Designing a nanobody against 2-C-methyl-D-erythritol 4-phosphate cytidylyltransferase

Target enzyme: MTNMYDVIIPAAGMGKRMQADKNKILLQLHSKSILEYTLETFQSDDNCRAIHLAGQKDELEMLKAMSLTYNKIEVVTAGGSERQYSIYNVLKAIQPCEYVFVHDAARPFVTQETLYRLYTKVQQNKSVVAAVKVKDTIKRVIDFQVEETLNREELWQIQTPQAFSYHLLLEAYNKADEDDFLGTDDASLVERLYPVNIVESDYDNIKITTPEDMFFAEAILKKRGI

Starting nanobody: QLQLVESGGGLVQAGGSLRLSCTASGSVGDMGWFRQGPGKEREFVASILESSGATYYVDSVKGRFTISRDNAKNTLYLQMNSLKSEDTAVYYCAALSRERGYFRKHWGKGTRVTVSS

The site on this cytidylyltransferase runs from a helix bearing K64, L68 and T69, through a loop from Y70 to E74, into a strand from V75 to A78. The nanobody rests framework residues F34 and F44 on the end of the helix and lays its third antigen-binding loop along the strand. Numbering is sequential in each chain and follows no antibody scheme.

Nothing here is measured in a lab: structures and outcomes alike are computed. Each candidate makes a swap in the nanobody and is compared with the incumbent, the best design so far.

We begin with S51I, at a serine that has no stable contact with the target. Predicted binding is stronger, and the candidate becomes the incumbent. The isoleucine makes no lasting contact either, so the contacts do not explain the gain.

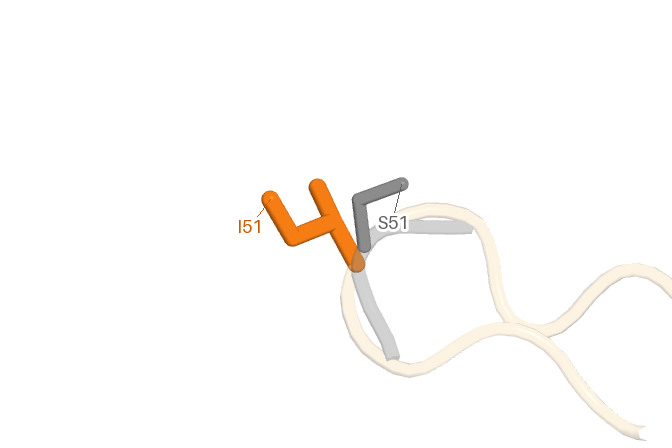
S51I, with the old side chain gray and the new one orange; target residues, blue in the close-ups, are too distant to draw here. Throughout, dashed lines are the polar contacts of just the one model drawn; some don't hold up in repeat predictions, and the text doesn't count them.

F103K replaces a phenylalanine that lies against target K64 and forms a backbone hydrogen bond with target V76. This candidate is predicted to bind far worse and is dropped. No reliable bound arrangement emerges. Plausibly, the swap removes a ring that covers the hydrocarbon stem of K64 and puts a like charge beside its tip.

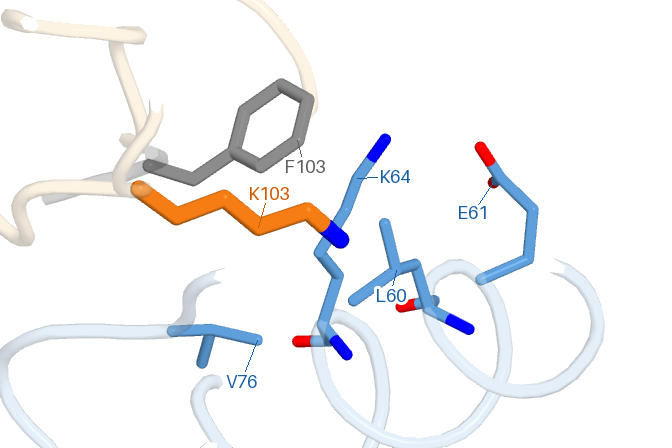
F103K, overlaid on the earlier design's pose, with target L60, E61, K64 and V76.

K105M changes a lysine that hydrogen-bonds to the backbone of target S67, Y70, N71 and I73, while its own backbone pairs with target E74. The swap is computed to be highly unfavorable, so the lysine stays. The variant cannot be placed on the target with confidence. Backbone carbonyls at the end of a helix welcome a positive hydrogen-bond donor, and methionine probably leaves them unsatisfied.

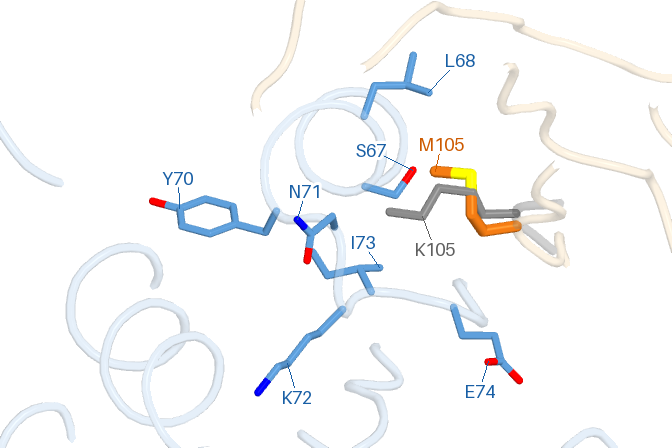
K105M with target S67, L68 and Y70 through E74.

K105R gives the same backbone-binding position an arginine. Predicted binding is much weaker, and the incumbent stands. Arginine keeps the bonds to target S67, N71, I73 and E74 but loses Y70, and a backbone hydrogen bond from binder G101 to target T77 also disappears. Charge alone seems insufficient: the broad guanidinium group may fit poorly where a compact ammonium group sits well.

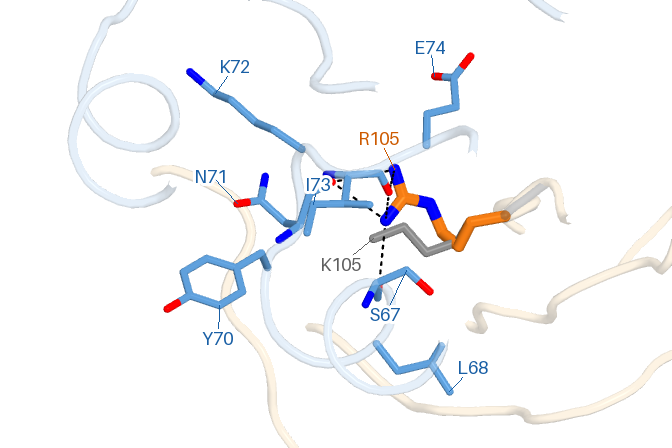
K105R with target S67, L68 and Y70 through E74.

L96Y alters a leucine that rests against target K64. The swap is expected to hurt badly and is discarded. There is no dependable model of the new contacts, but a long, rigid tyrosine may be too large for the space beside the helix.

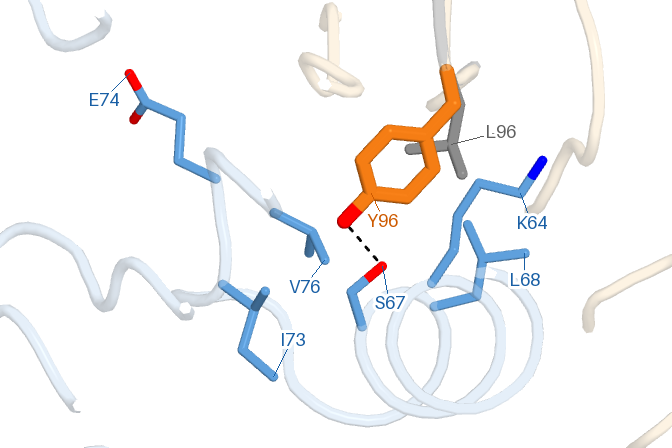
L96Y with target K64, S67, L68, I73, E74 and V76.

F103Q returns to the phenylalanine that touches target K64 and pairs with V76. The candidate is predicted to bind much worse and is set aside. Glutamine preserves both contacts, so the difference presumably lies in their quality, with a flexible polar side chain offering less packing surface than a ring.

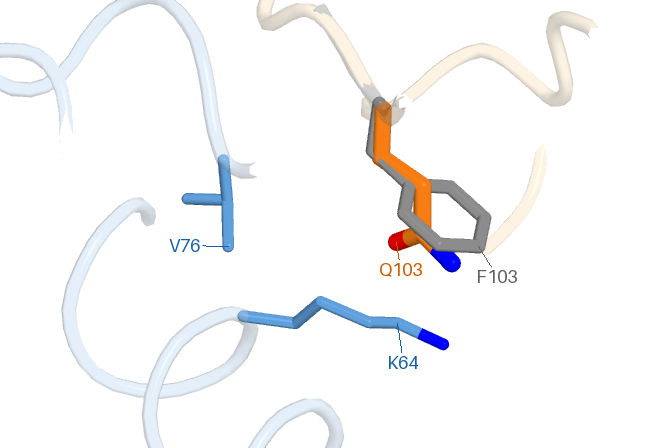
F103Q with target K64 and V76.

F103W puts tryptophan in place of that same phenylalanine beside target K64 and V76. The swap is computed to be favorable and joins S51I in the incumbent. Again the partners are unchanged. The larger, electron-rich indole may cover the lysine more fully and interact better with its charge.

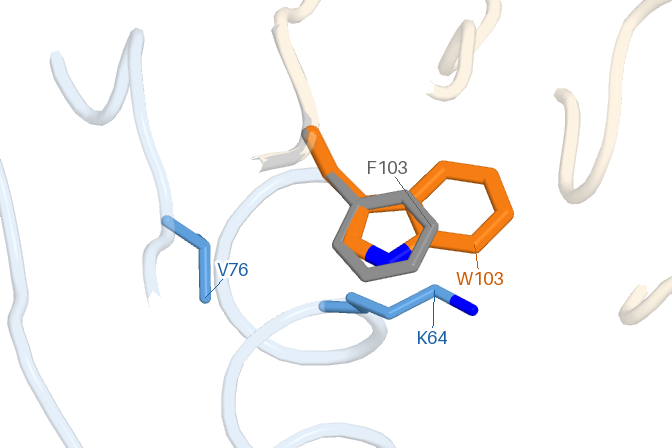
F103W with target K64 and V76.

R98L exchanges an arginine that has no persistent partner on the target. Predicted binding is about the same, and the swap is not kept. Leucine also finds no partner, which suggests that this side chain contributes little to the interface.

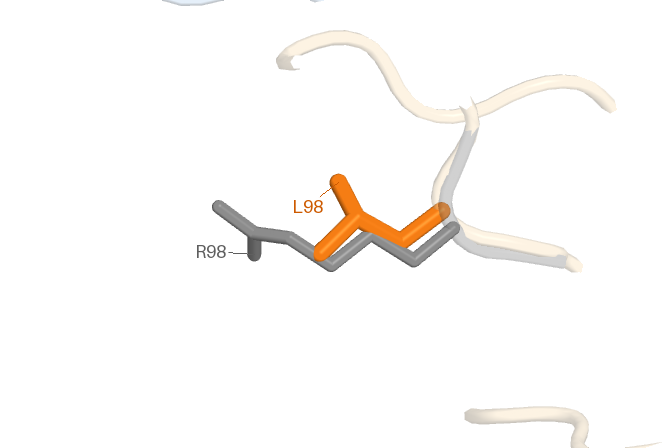
R98L, with no target residue near enough to draw.

G101A adds a methyl group to the glycine whose backbone hydrogen-bonds to target T77. The computed effect is roughly neutral, so glycine remains. Alanine retains the bond, as is reasonable for an interaction made by the main chain.

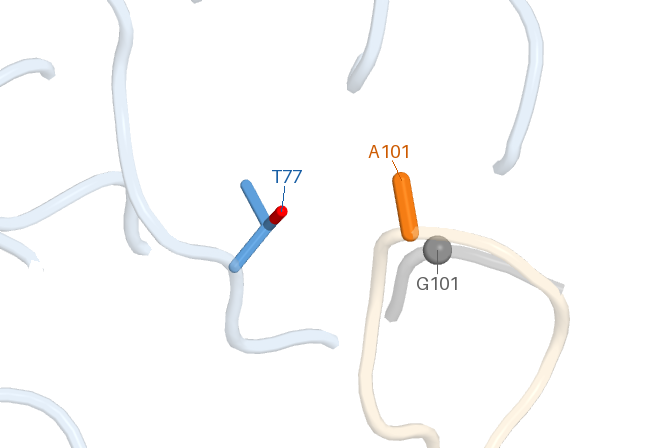
G101A with target T77.

G101N tries a polar side chain at the same link to target T77. This candidate is predicted to bind about as well as the incumbent, which stays in place. The backbone bond survives again, and the amide apparently adds nothing useful.

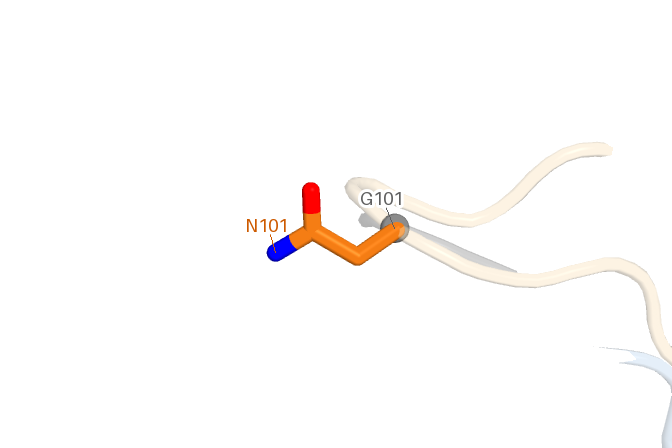
G101N, with no target residue close enough to show.

S52N changes a serine that does not consistently touch the target. It is expected to make little difference and is not carried forward. Asparagine gains no steady contact, a likely reason for the indifference.

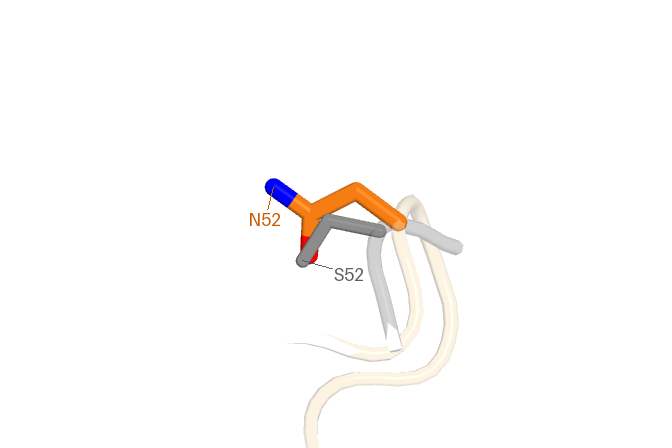
S52N, with no target residue within drawing distance.

G29S gives a side chain to a glycine with no stable target contact. Predicted binding is stronger, and this candidate takes over as incumbent. The serine itself has no lasting partner, but contacts appear elsewhere: binder D30 forms a salt bridge with target K64, binder L49 meets target E61, and binder G101 pairs its backbone with target A78. Serine is less flexible than glycine, so it may settle its loop and help position the surrounding residues.

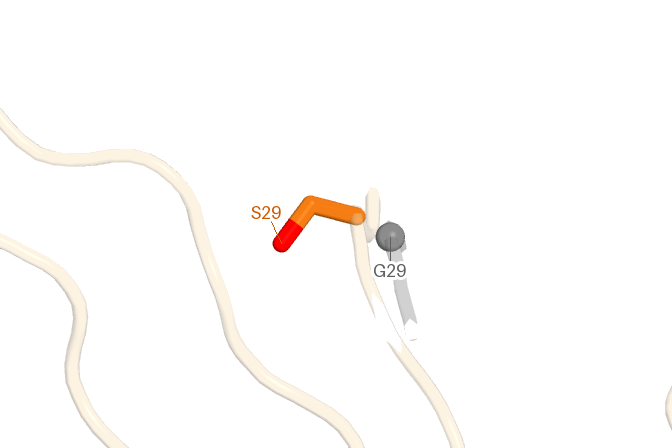
G29S, with no target residue near enough to appear.

W103Y replaces the tryptophan, which now lies against target L60 as well as K64 and still pairs with V76. Predicted binding is essentially unchanged, and tryptophan is retained. Tyrosine keeps these partners. Elsewhere, binder S29 gains a hydrogen bond to target K64 and binder R42 touches target N71, while the contacts of binder L49 with E61 and G101 with A78 are lost. These shifts may offset each other, and either ring appears to suit the position.

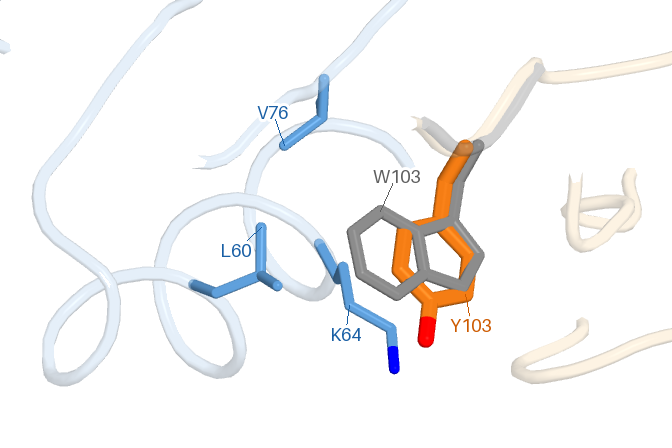
W103Y with target L60, K64 and V76.

K105L puts leucine in place of the lysine that bonds to the backbone of target S67, Y70, N71, I73 and E74 and now also leans on E74. The candidate is predicted to bind far worse and is rejected. It yields no trustworthy bound structure. Like methionine, leucine has no side-chain donor for the carbonyls, which probably accounts for the loss.

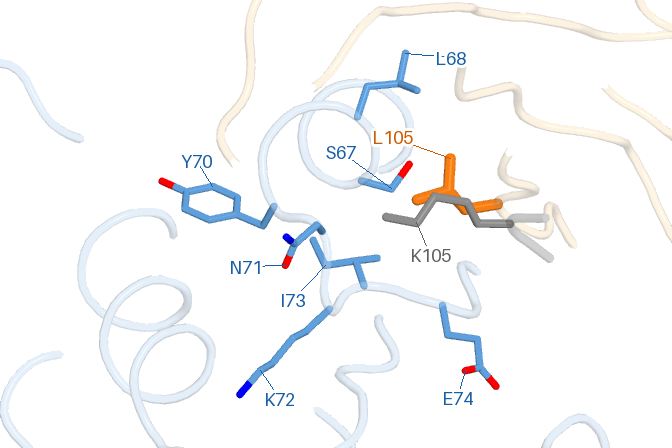
K105L with target S67, L68 and Y70 through E74.

The best design overall is G29S/S51I/F103W. It is predicted to bind far better than the starting nanobody, and its interface is modelled with confidence.

Final nanobody: QLQLVESGGGLVQAGGSLRLSCTASGSVSDMGWFRQGPGKEREFVASILEISGATYYVDSVKGRFTISRDNAKNTLYLQMNSLKSEDTAVYYCAALSRERGYWRKHWGKGTRVTVSS

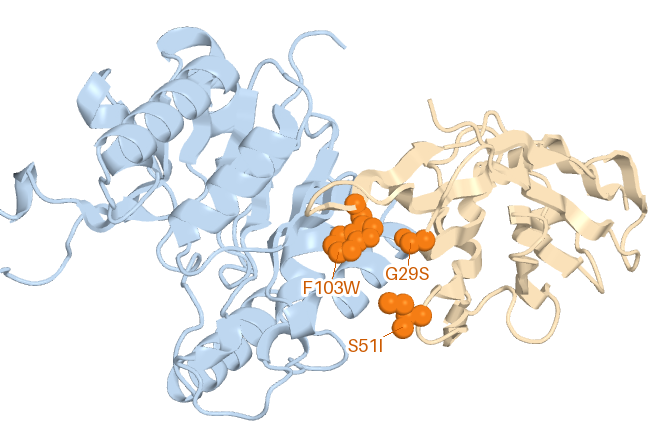
The whole final complex, with the target pale blue, the binder pale orange and the side chains that differ from the start as orange spheres.

For this target, the predictions favor a binder loop that pairs its backbone with target A78, V76 and E74 through positions 101, 103 and 105. They favor lysine at 105, to reach the carbonyls where the helix ends, and an aromatic ring at 103 against target L60 and K64, with tryptophan ahead of phenylalanine and tyrosine about level with tryptophan. Leucine suits position 96. Serine at 29 seems to help indirectly, accompanied by the salt bridge from binder D30 to target K64, while isoleucine at 51 is favored for no evident reason.

In the modelled complex, binder F34 and F44 cover target L68 and T69, binder Y102 lies on target V75, T77 and A93, and binder R104 forms a salt bridge with target E74, although no swap tests these positions. The swaps tried at 52, 98 and 101 matter little. The predictions argue against methionine, leucine or even arginine at 105, lysine or glutamine at 103, and tyrosine at 96.